Designing a minibinder for an FHA domain-containing protein

This site on an FHA domain-containing protein poses a problem of mixed chemistry. A helical stretch sets hydrophobic side chains among acidic ones, while nearby loops and strands present aromatic, amide and charged groups. A binder must cover the nonpolar surface while compensating any polar groups that it takes out of water.

Target sequence: MASLSQLVDNVVVNTFELQQPVIRIGRRPDNNICIDEISVSGQHAVIEVVPNAYLEGTVDFYIVDSNSTNGTFVNDLRVEGRQRLNSNDMIRIGWNEFRFIDEEENALEKTAYILD

Starting binder, 69 residues in three helices: SEEALSAFLDTLSKEEFLEILNDLFKAIVLIAQSLEEAEGQSPARVEKDKRKFKRWSKLFAFMLKKLAQ

In silico complex, binder last:
Amino acid sequence: MASLSQLVDNVVVNTFELQQPVIRIGRRPDNNICIDEISVSGQHAVIEVVPNAYLEGTVDFYIVDSNSTNGTFVNDLRVEGRQRLNSNDMIRIGWNEFRFIDEEENALEKTAYILD
Amino acid sequence: SEEALSAFLDTLSKEEFLEILNDLFKAIVLIAQSLEEAEGQSPARVEKDKRKFKRWSKLFAFMLKKLAQ
């Protein structure tokens, strides 16, 4: 339903499904998403999947920087606290870029464009 | 176009139609909540989310009108 698509020169090279309540991202192999690259901290960031308080059966996605050396960025802005993710947000971790994808949202958008 | 959308919607079972309508309602609520939490977000993302909200609201209204036929 939701995923991170890793981008190199605007081309998707990896896709990671976000199916756990907490997705740890970092250089160490014990992370759910392991990025073995020196620009990435051992435990760099966390994506939290949180039940929506208003809509039963839906979830919100948040990203939190785990006190990383190089920071975590969403749409070119440094994450300072807990930040909400929406579909097509661009996430940067070190030298690595990811696009957050919500397939359900994208399907609705495709349908909405028929009206145009 | 409205004609193209109406034709597409006519291919759906009643169950499929209602599922899309429900999912669309949920998406509209979520994007509205995202706009409420816009503090610290880029202006480009906020503008994109506003356009999504408008587009999804139009689709929702169209589907409700078609359902009432």

All structures and binding outcomes here are predicted by computer, with a model scoring each interface, and none is measured. Each mutant is made from and compared with the template, the best design so far. Residues belong to the binder unless identified as the target's.

1. E2Y changes a helix 1 glutamate that grazes target L115, and L30P a helix 2 leucine resting on target L55. The mutant comes out far behind in the prediction, with no reliable bound arrangement. Proline probably disrupts the helix, although its effect cannot be separated from the tyrosine's.

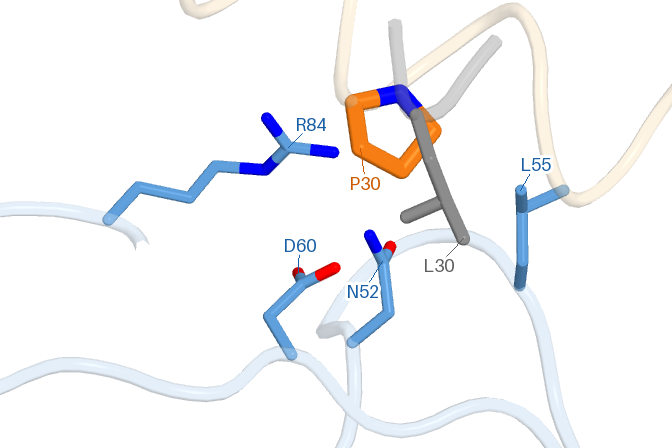
L30P with target N52, L55, D60 and R84, showing the old side chain in gray, the new in orange and the target's residues in blue. In every panel, a dashed line is a polar contact in that particular model; only those that persist from model to model count as bonds in the text.

2. L30E replaces the same leucine against target L55, while E37N replaces a loop glutamate salt-bridged to target R84. The pair is predicted to be very damaging, and the model cannot place the binder with confidence. Giving up a hydrophobic contact and an ion pair together is a plausible cause.

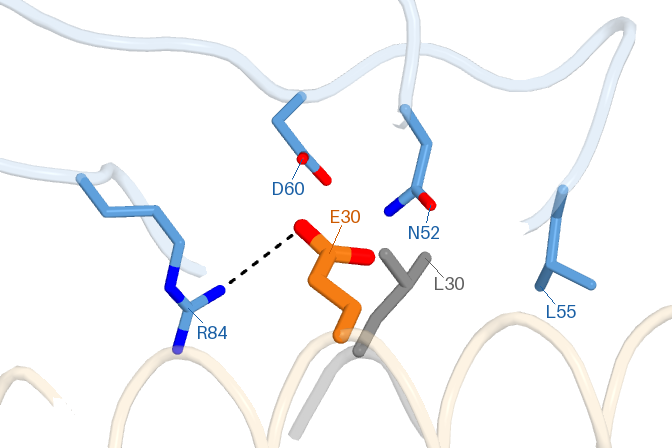
L30E with target N52, L55, D60 and R84.

3. K26T alters a helix 2 lysine lying against target L55 and T58. The mutant is inferior by the score, and its docking is uncertain. Threonine, short and branched, may lack the reach of lysine's long aliphatic stem.

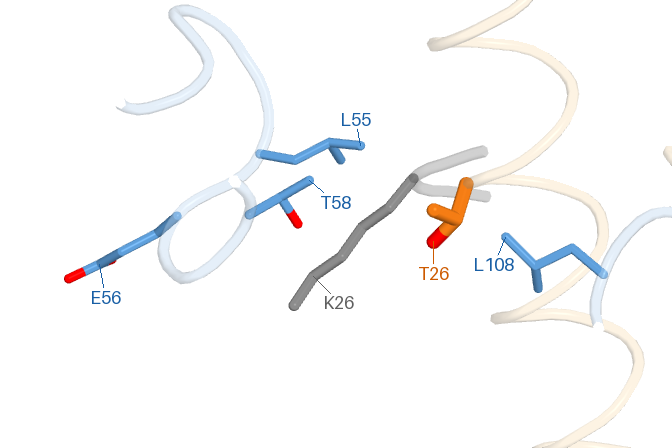
K26T with target L55, E56, T58 and L108.

4. D23N replaces a helix 2 aspartate that touches target L108 and lies near target E104. The substitution is predicted to be advantageous and enters the template. Asparagine keeps the leucine contact with much the same shape but no charge, which probably relieves repulsion from the glutamate.

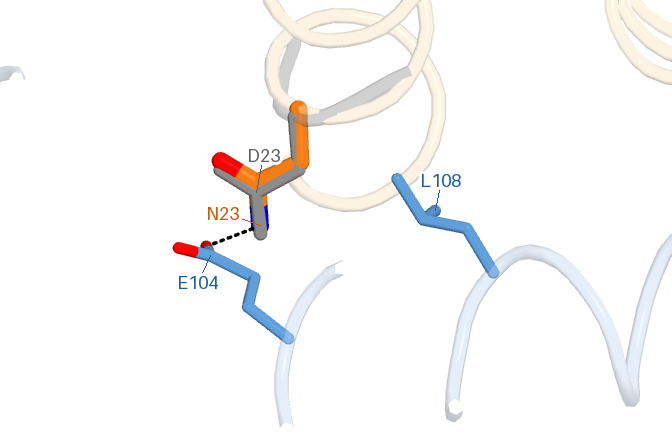
D23N with target E104 and L108.

5. A27G removes a helix 2 methyl group that brushes target L108. It is predicted to be tolerated, and the template is unchanged. Glycine makes no lasting contact. Elsewhere, K52 settles against target E109 and W56 against target L108, perhaps offsetting the lost hydrogen bond from D49 to target N86.

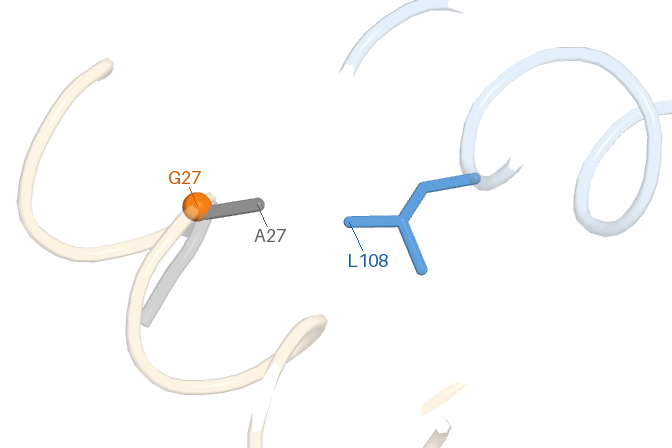
A27G with target L108.

6. K26W puts a large aromatic side chain where lysine meets target L55. This is predicted to be very harmful, and no dependable complex emerges. Since threonine also falls behind, the position may need a slender, flexible side chain, or the positive charge itself.

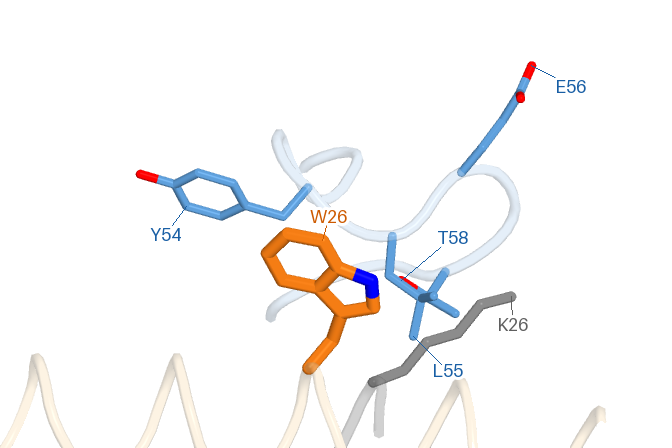
K26W with target Y54, L55, E56 and T58.

7. I20A shortens a helix 2 residue that skims target L108, and L59I reshapes a helix 3 residue against target T111 and A112. The mutant comes out ahead in the prediction and becomes the template. The binder shifts: I59 meets target L115 and D116, and A20 lightly touches target T111 and L115. F8, N23 and L24 gain contacts with target L115, T111 and A112, respectively, while S1 loses its backbone hydrogen bonds to target I114 through D116. Better packing along the target helix seems to outweigh that loss, but neither substitution can be credited alone.

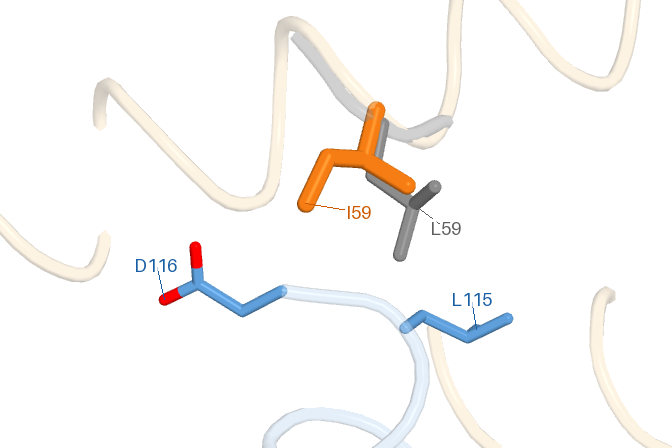
L59I with target L115 and D116, the earlier binder superimposed on the mutant's pose.

8. S34N lengthens a helix 2 residue that hydrogen-bonds to target N86. The mutant is superior by the score and is carried forward. Asparagine bonds to both target R84 and N86. Q33 also comes against target R84, Q41 bonds to that arginine's backbone, and R45 bonds to target N86. The amide, with its longer reach and separate donor and acceptor, appears to support a wider polar network.

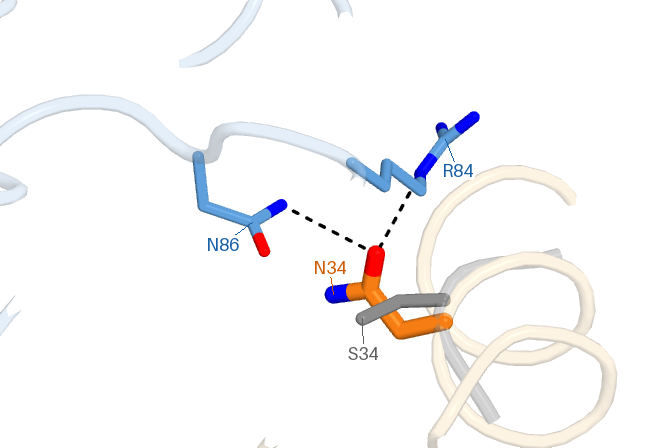
S34N with target R84 and N86.

9. I31V in helix 2 and A38P in the following loop change residues with no persistent target contact. Together they are predicted to be helpful, and both join the template. Neither new residue engages the target, so contacts do not explain the gain. Proline might stiffen the loop, or valine adjust the binder's internal packing.

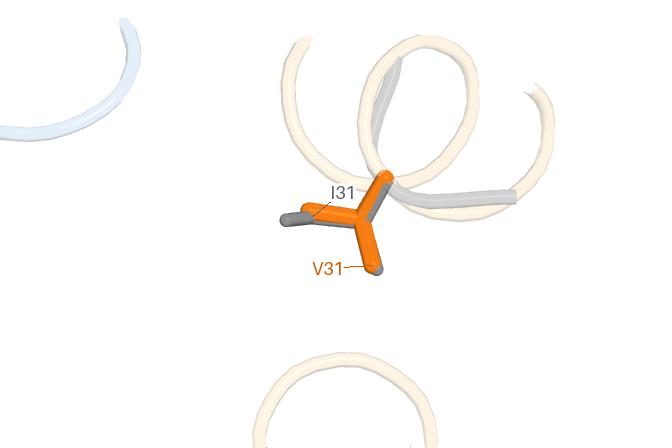
I31V, with no target residue near enough to draw.

10. S6D adds a charge at a helix 1 position that makes no steady contact with the target. The change is predicted to be harmless, but brings no clear gain and is not kept. Aspartate also stays clear of the target, which probably explains the indifference.

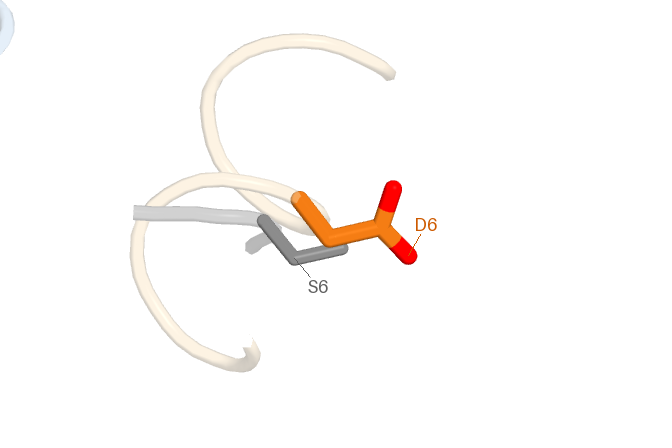
S6D, with no target residue near enough to draw.

11. L30P replaces the leucine on target L55, and R55P a helix 3 arginine now salt-bridged to target D116. By the score the mutant is far inferior, and its placement is unreliable. Proline lacks the backbone hydrogen used in helical bonding, so both helices may be distorted.

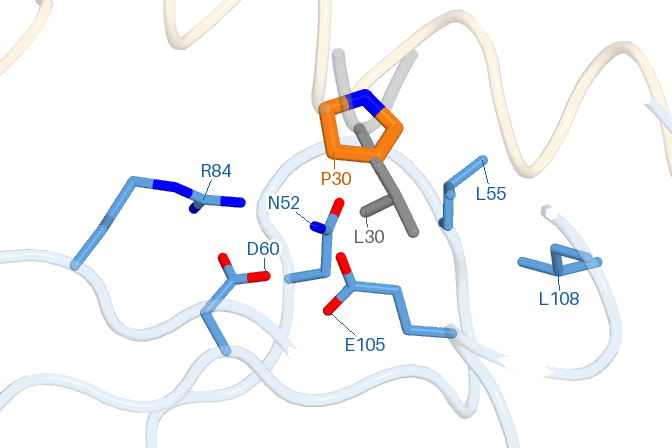
L30P superimposed on the template's pose, with target N52, L55, D60, R84, E105 and L108.

12. N23D restores aspartate at a position touching target L108 and T111, while E39K reverses a loop charge that grazes target R82 and Q83. The mutant comes out about level in the prediction, so the template stands. D23 keeps both contacts and hydrogen-bonds to target T111, and K39 only skims target E80 through Q83. Since the binder's shift, aspartate may escape repulsion from target E104, though compensation by K39 cannot be excluded.

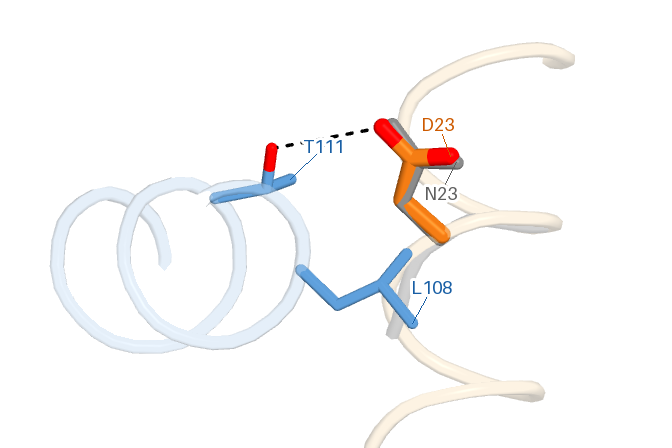
N23D with target L108 and T111.

13. W56M replaces a helix 3 tryptophan covering target E109 and A112. It is predicted to be damaging. Methionine retains only the alanine contact, and E37 loses its packing against target R84. The broad indole ring probably spans this surface better than a narrow chain can.

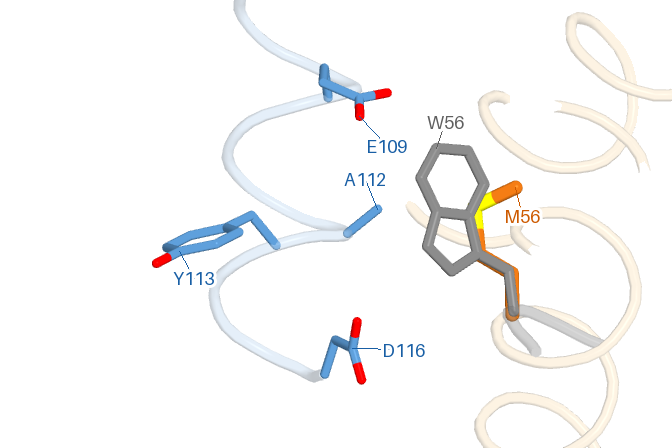
W56M with target E109, A112, Y113 and D116.

14. L5Q changes a helix 1 leucine on target L115, and W56Y the tryptophan on target E109 and A112. This pair comes out behind in the prediction. Q5 only brushes target L115 and D116, while Y56 rests on target A112 and hydrogen-bonds to target E109. A20 gains packing on target L115, but A27 loses it on target L108. The new hydrogen bond apparently fails to repay the reduced hydrophobic cover, though either substitution could be responsible.

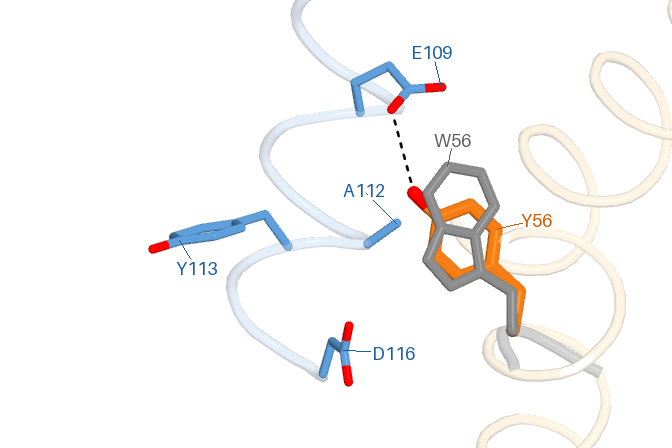
W56Y with target E109, A112, Y113 and D116.

15. G40Y adds a ring to a loop glycine in slight contact with target L77 and Q83. The substitution is predicted to be harmful. Tyrosine lies against target Q83, but E37 loses its hydrogen bond to target Y62 and its packing on target Y62 and R84. Glycine may permit a loop shape that positions E37.

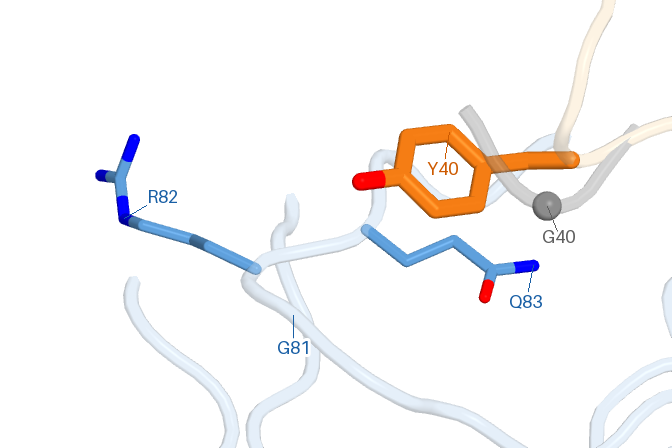
G40Y with target G81, R82 and Q83.

16. G40S alters the same glycine beside target L77 and Q83, and R55M replaces the arginine paired with target D116. The prediction puts this mutant far behind. S40 gains packing and a backbone hydrogen bond with target Q83, yet E37 loses the same contacts as with tyrosine, suggesting that even a small side chain disturbs the loop. M55 scarcely reaches target D116, and the missing salt bridge probably adds to the cost.

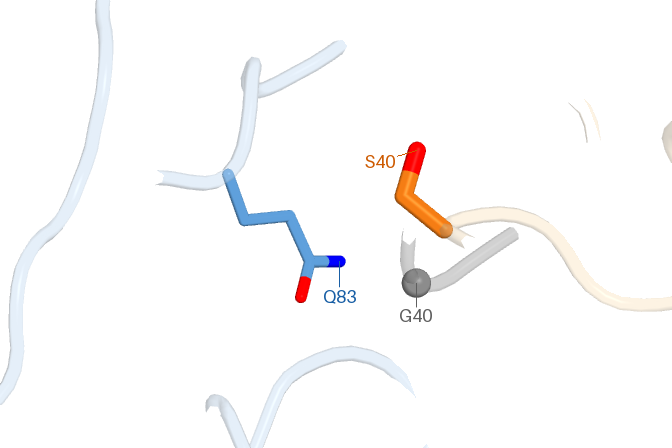
G40S with target Q83.

17. Q33W replaces a helix 2 glutamine that hydrogen-bonds to target N52 and leans on target Y54, while S42W enlarges a loop serine grazing target L77. The combination is predicted to be severely damaging. W33 contacts target Y54 and R84 and bonds to target D60 instead of target N52, while W42 remains peripheral. E37 loses its packing on target R84, and W56 on target E109. The added bulk may displace better contacts than it creates.

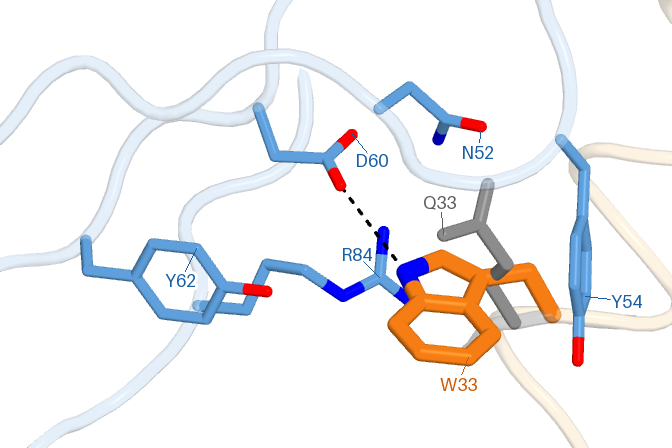
Q33W with target N52, Y54, D60, Y62 and R84.

The best design is mutant 9, which carries I20A, D23N, I31V, S34N, A38P and L59I. It comes out far ahead of the start in the prediction, with a confidently modelled interface.

Final sequence: SEEALSAFLDTLSKEEFLEALNNLFKAIVLVAQNLEEPEGQSPARVEKDKRKFKRWSKIFAFMLKKLAQ

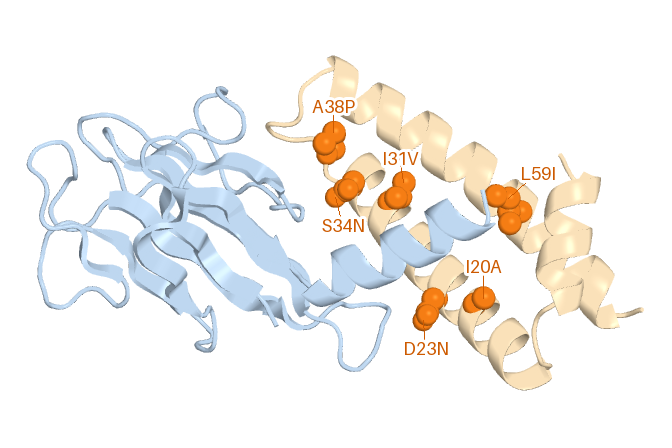
The final complex, with the target in pale blue, the binder in pale orange and side chains differing from the start as orange spheres.

The predictions favor hydrophobic cover along the target helix: L5, F8, L24, I59 and M63 around target L115, a broad tryptophan at 56 over target E109 and A112, and a small polar residue at 23, preferably neutral if it lies near target E104. Target L55 is best met by V29, L30 and the long, flexible K26.

On the polar surface, they favor amides at 33 and 34 to bond with target N52, R84 and N86, and glutamate at 37 against target Y62 and R84, apparently supported by glycine at 40. Positive charges at 45, 52 and 55 pair with target D89, E109 and D116, respectively. They argue against proline in the contacting helices, bulky rings at 26 or 40 and possibly 33, and new contacts gained at the expense of established packing.